Client: The target is a toxin from Clostridia, with this sequence: MAWICDEDEVKDFLRRLHSILKSGDEKTTLVIVKENRPGDKTSKFMRQYNITSRIIYEELLKLDITNYSYTDYDDNPRYNGETVWIFGQIFEDIEVYIKLKIRDGRRTVVCLSFHEAEYDLDYPYL

The starting nanobody, numbered sequentially along its chain, is: QVQLVESGGGSVQAGGSLRLSCAASGQTSSIYAMGWFRQAPGKEREGVAALLLRDGSTYYADSVKGRFTVSLDNAKNTVYLQMNSLKPEDTALYYCAAANRRTSFRKLKSRADYWGQGTQVTVSA

Consultant: All structures and binding effects discussed here are computed, not measured.

Client: The first round is Y32Q in the binder's CDR1, where tyrosine rests against target L126. What happens?

Consultant: The score is essentially level. Glutamine still touches target L126, so the ring seems dispensable, while binder R102 loses contact with target N67. The starting design remains the reference, the design to beat.

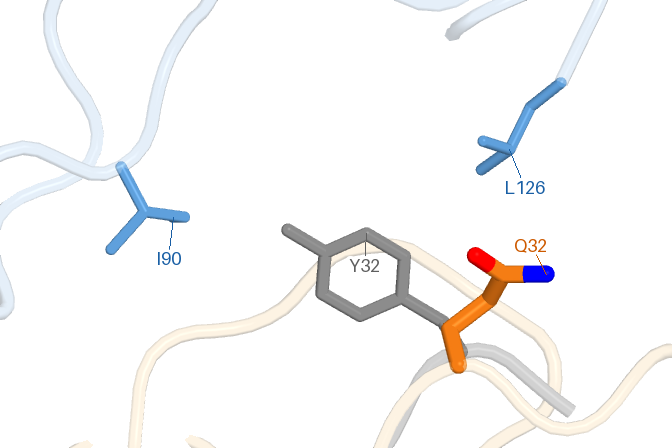
Y32Q near target I90 and L126, with the old side chain gray, the new one orange and target residues blue. These views use one predicted model apiece and draw its polar contacts as dashes; the text counts only contacts that most of the models share.

Client: Now Y32Q comes with R54K in CDR2. That arginine forms a salt bridge with target D64 and touches target T66.

Consultant: The pair comes out ahead in the prediction and becomes the reference. Lysine keeps the salt bridge and hydrogen-bonds to T66. Glutamine stays against target L126, which binder R102 now touches in place of target N67. Since Y32Q alone is neutral, the lysine's added hydrogen bond is the likelier cause.

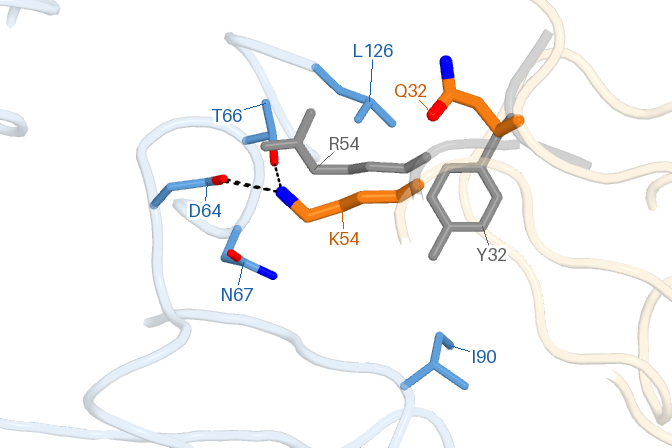
R54K and Y32Q with target D64, T66, N67 and L126.

Client: What about S104T in CDR3? The serine touches only target D93.

Consultant: Predicted affinity rises, and the replacement is kept. Threonine retains D93 and also reaches target I90 and I94. Its extra methyl group probably suits these hydrophobic strand residues.

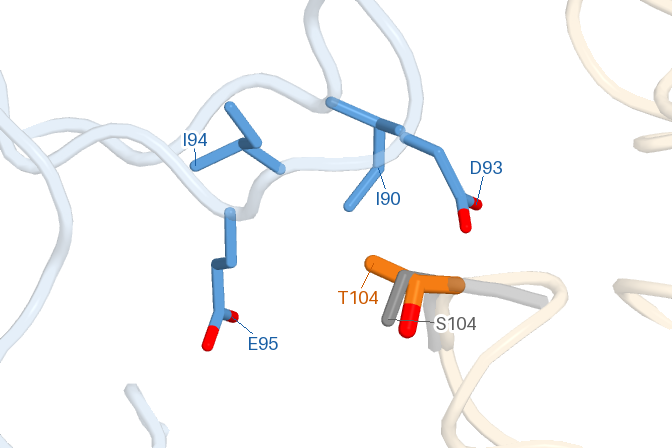
S104T beside target I90, D93 and I94.

Client: Binder Y59, in CDR2, now lies against target E92 and D93. How does Y59R fare?

Consultant: It scores far below the reference. Arginine keeps D93 but loses E92, and forms no salt bridge with either. Despite the acidic neighbors, the ring's packing seems more useful than a positive charge.

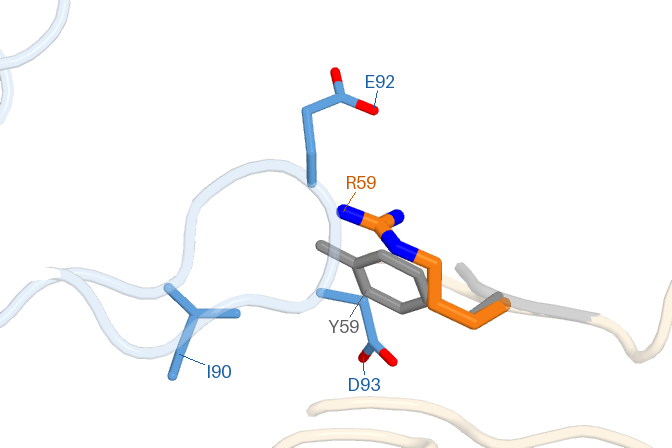
Y59R with target I90, E92 and D93.

Client: Next is F105E, at a CDR3 residue whose backbone hydrogen-bonds to target D93.

Consultant: Predicted affinity falls sharply, and no reliable binding arrangement emerges. Glutamate could make the same backbone bond, so the trouble may be its negative charge near target E92 and D93.

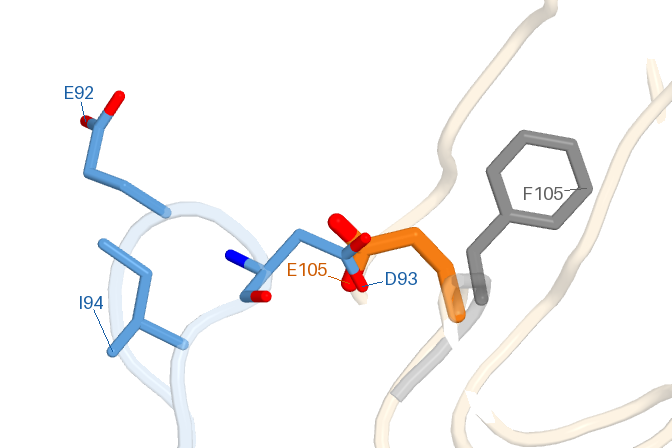
F105E laid onto the earlier design's pose, near target E92, D93 and I94.

Client: And R102H? This CDR3 arginine hydrogen-bonds to the backbone and side chain of target T66, and lies against target I90, Y123 and L126.

Consultant: It roughly ties, so the reference stands. Histidine keeps the packing without the hydrogen bonds. Elsewhere, binder K54 trades a hydrogen bond to target N67 for packing against T66 and L126, binder R101 meets target D120, and binder Y59 loses target E92. Packing may matter more than charge at 102, though these shifts could also compensate.

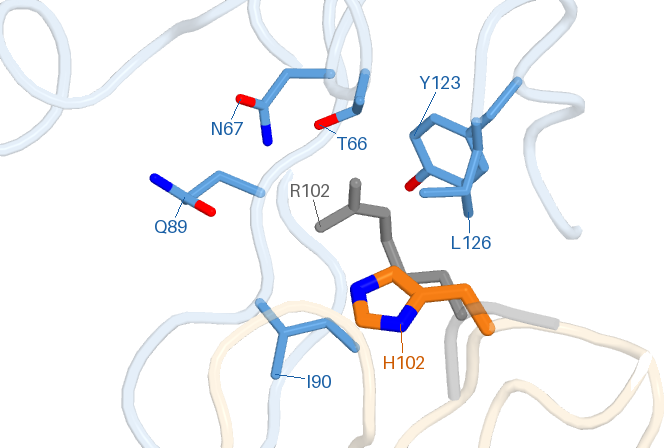
R102H among target T66, I90, Y123 and L126.

Client: A33V changes a CDR1 residue that has no lasting contact with the target. What does it do?

Consultant: It is superior by the score and joins the reference. Valine makes no lasting contact either, so the contacts don't explain the gain. It might help support the loops.

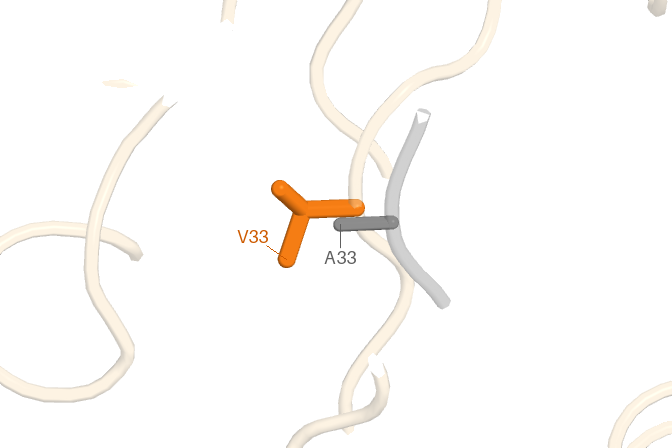
A33V, with no target residue close enough to draw.

Client: Then T104N, where threonine sits against target I90, D93 and I94?

Consultant: It comes out far behind in the prediction, with no dependable placement on the target. Asparagine is more polar and lacks threonine's methyl group, probably a poor match for the isoleucines. It is also bulkier than the tolerated serine.

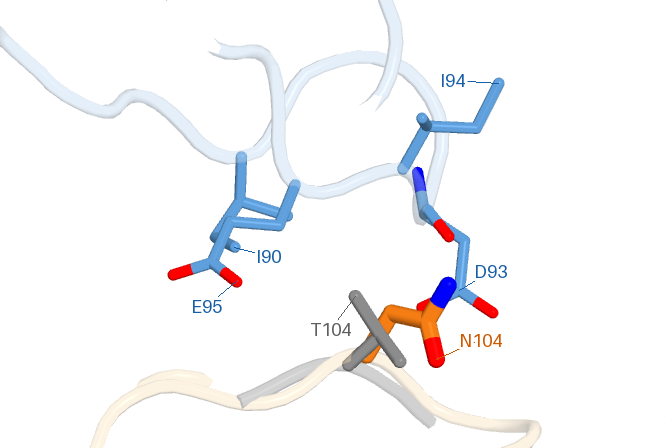
T104N laid onto the earlier design's pose, beside target I90, D93 and I94.

Client: This round combines Y59V, R102K and F105P. On the target, the tyrosine touches E92 and D93, the arginine bonds to T66 and touches I90, Y123 and L126, and the phenylalanine's backbone bonds to D93.

Consultant: The combination is far inferior by the score, and its contacts are uncertain. Proline lacks a backbone NH and restricts the loop, which could disrupt the D93 bond, while valine removes a ring. No single replacement can be blamed.

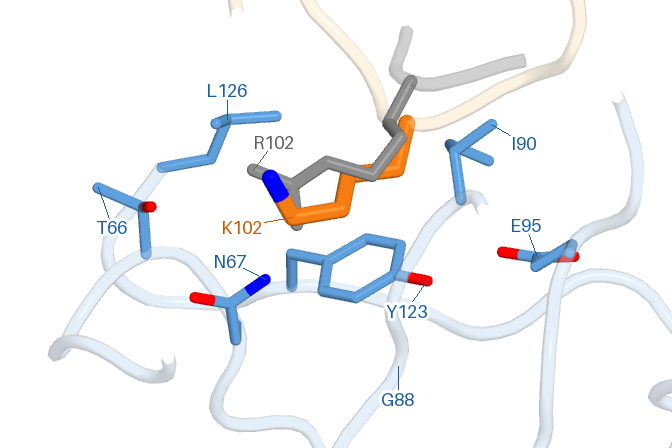
R102K near target T66, I90, Y123 and L126.

Client: What about R102L, F105W and R106E? The first two start from those same contacts. Binder R106 bonds through its backbone to target D93 and forms a salt bridge with target E116.

Consultant: Predicted affinity falls steeply, leaving no trustworthy model of the complex. Reversing the charge at 106 could repel E116, and tryptophan may be too bulky, but their effects aren't separated.

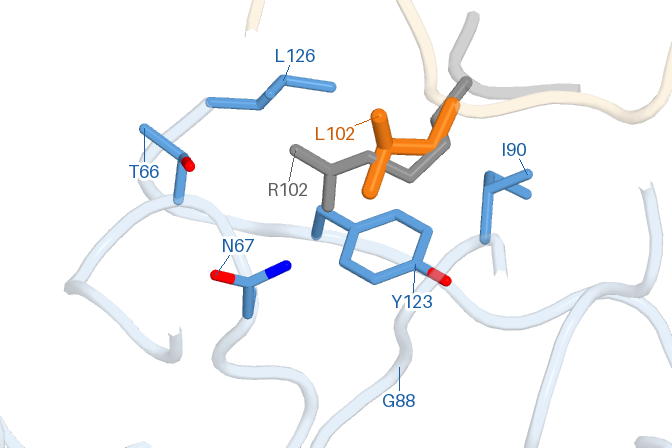
R102L near target T66, I90, Y123 and L126.

Client: How does M34V do? This CDR1 methionine makes no persistent target contact.

Consultant: The prediction hardly moves, and methionine stays. Valine doesn't engage the target either, and the binder appears to accommodate both.

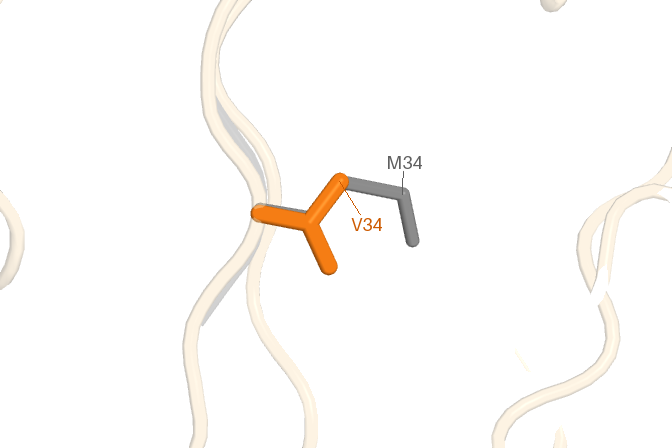
M34V, with no target residue near enough to show.

Client: Next come Q32F and R102P. The glutamine touches target L126, and the arginine has its bonds to target T66 and its packing with I90, Y123 and L126.

Consultant: Together they score below the reference. Both new residues touch L126, but proline loses T66, I90 and Y123. Since histidine manages without the T66 bonds, lost packing or a constrained loop is plausible, although phenylalanine may contribute.

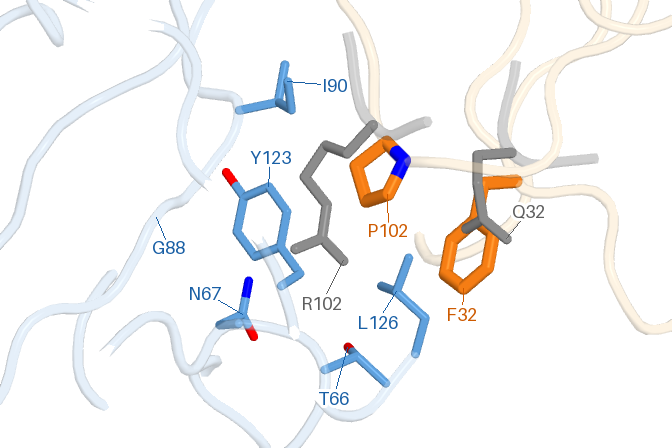
R102P and Q32F with target T66, I90, Y123 and L126.

Client: And Y59L with R106N? The tyrosine meets target E92 and D93, while the arginine bonds to target D93 and E116.

Consultant: The pair lands far behind in the prediction and cannot be placed with confidence. Asparagine cannot form the salt bridge and leucine lacks the flat ring, so either or both may be responsible.

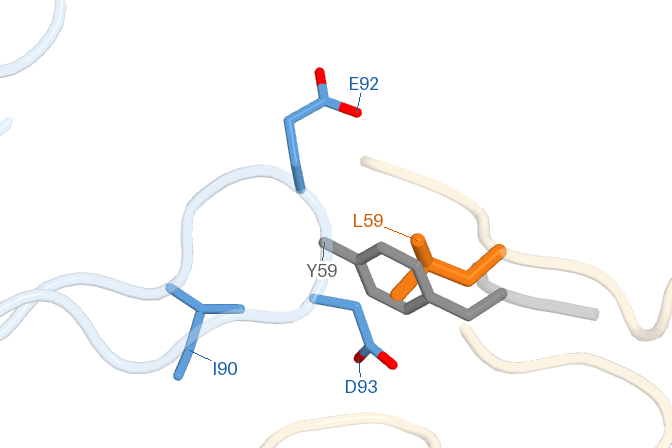
Y59L beside target I90, E92 and D93.

Client: This round combines N100G, R102M and F105L. Binder N100 has no stable target contact. The arginine engages target T66, I90, Y123 and L126, and the phenylalanine's backbone bonds to target D93.

Consultant: It scores above the reference, and all three are carried forward. Methionine keeps the I90, Y123 and L126 packing without the T66 bonds, leucine keeps the backbone bond, and glycine has no stable contact. Binder K54 gains target L126, binder Y59 gains target I90, and binder R101 hydrogen-bonds to the backbone of target L121. Methionine may suit the hydrophobic patch while glycine lets the loop settle, but the credit belongs to the set.

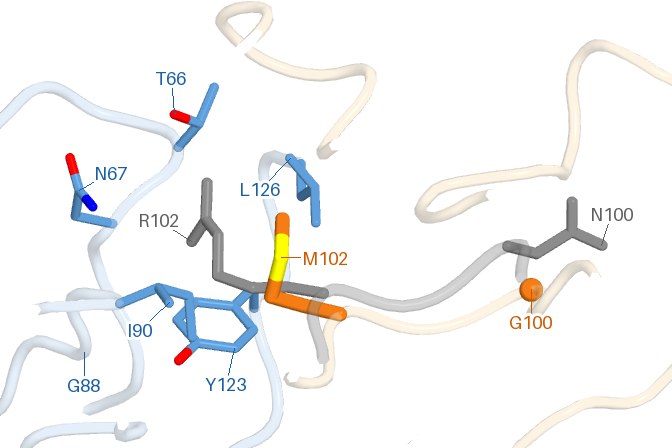
R102M and N100G with target T66, I90, Y123 and L126.

Client: What does Y59L do alone, now that the tyrosine touches target I90, E92 and D93?

Consultant: It is inferior by the score, so tyrosine stays. Leucine retains only D93, as arginine does at this position, suggesting that the broad ring is what spans this surface.

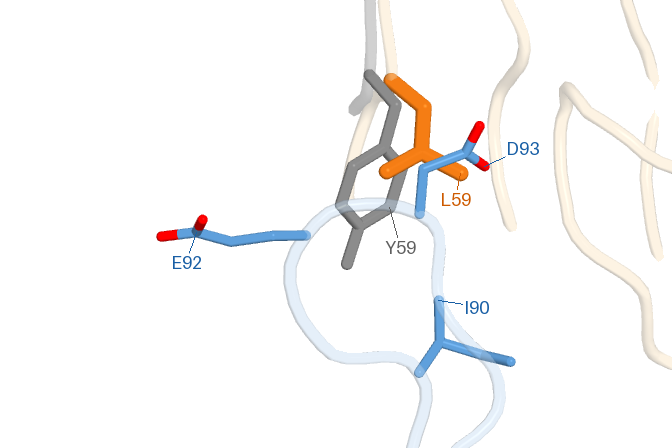
Y59L with target I90, E92 and D93.

Client: And K54M? The lysine hydrogen-bonds to target T66 and N67 and rests against T66 and L126.

Consultant: Predicted affinity falls a long way, with no convincing bound arrangement. Methionine is similar in length but has no charged amino group, so the polar contacts, and perhaps attraction to nearby target D64, seem important.

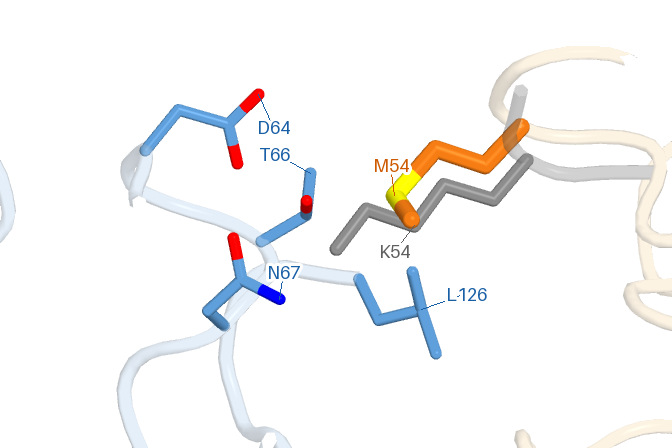
K54M near target D64, T66, N67 and L126.

Client: Which design is best overall?

Consultant: The one carrying Y32Q, A33V, R54K, N100G, R102M, S104T and F105L. It scores far above the start, with a confidently predicted interface. Its sequence is: QVQLVESGGGSVQAGGSLRLSCAASGQTSSIQVMGWFRQAPGKEREGVAALLLKDGSTYYADSVKGRFTVSLDNAKNTVYLQMNSLKPEDTALYYCAAAGRMTTLRKLKSRADYWGQGTQVTVSA

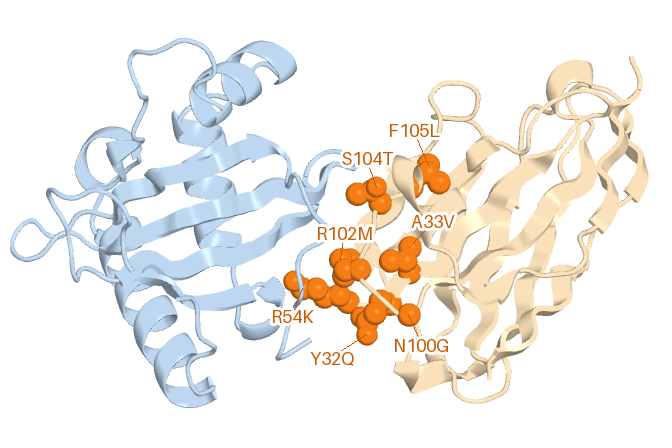
The whole final complex, with the target pale blue, the binder pale orange and side chains that differ from the start as orange spheres.

Client: So what does this target want from a binder?

Consultant: The predictions favor hydrophobic packing bordered by positive charges. Binder L52, Y59, M102 and T104 gather around target I90. Position 59 does best with its aromatic ring, 104 with a small branched side chain that also reaches target I94, and 102 with one that also covers target Y123 and L126, charged or not. Glutamine suffices at binder 32, and valine is favored at 33 without touching the target.

Around that center, binder K54 hydrogen-bonds to target T66 and N67, and the backbones of binder 105 and 106 hold target D93. Binder R101, R106 and R111 pair with target D122, E116 and D120 respectively, though no round isolates those salt bridges.

The predictions disfavor methionine at binder 54, arginine or leucine at 59, asparagine at 104 and glutamate at 105. Less certainly, because the evidence comes from combinations, they argue against proline at 102 or 105 and against giving up the positive charge at 106.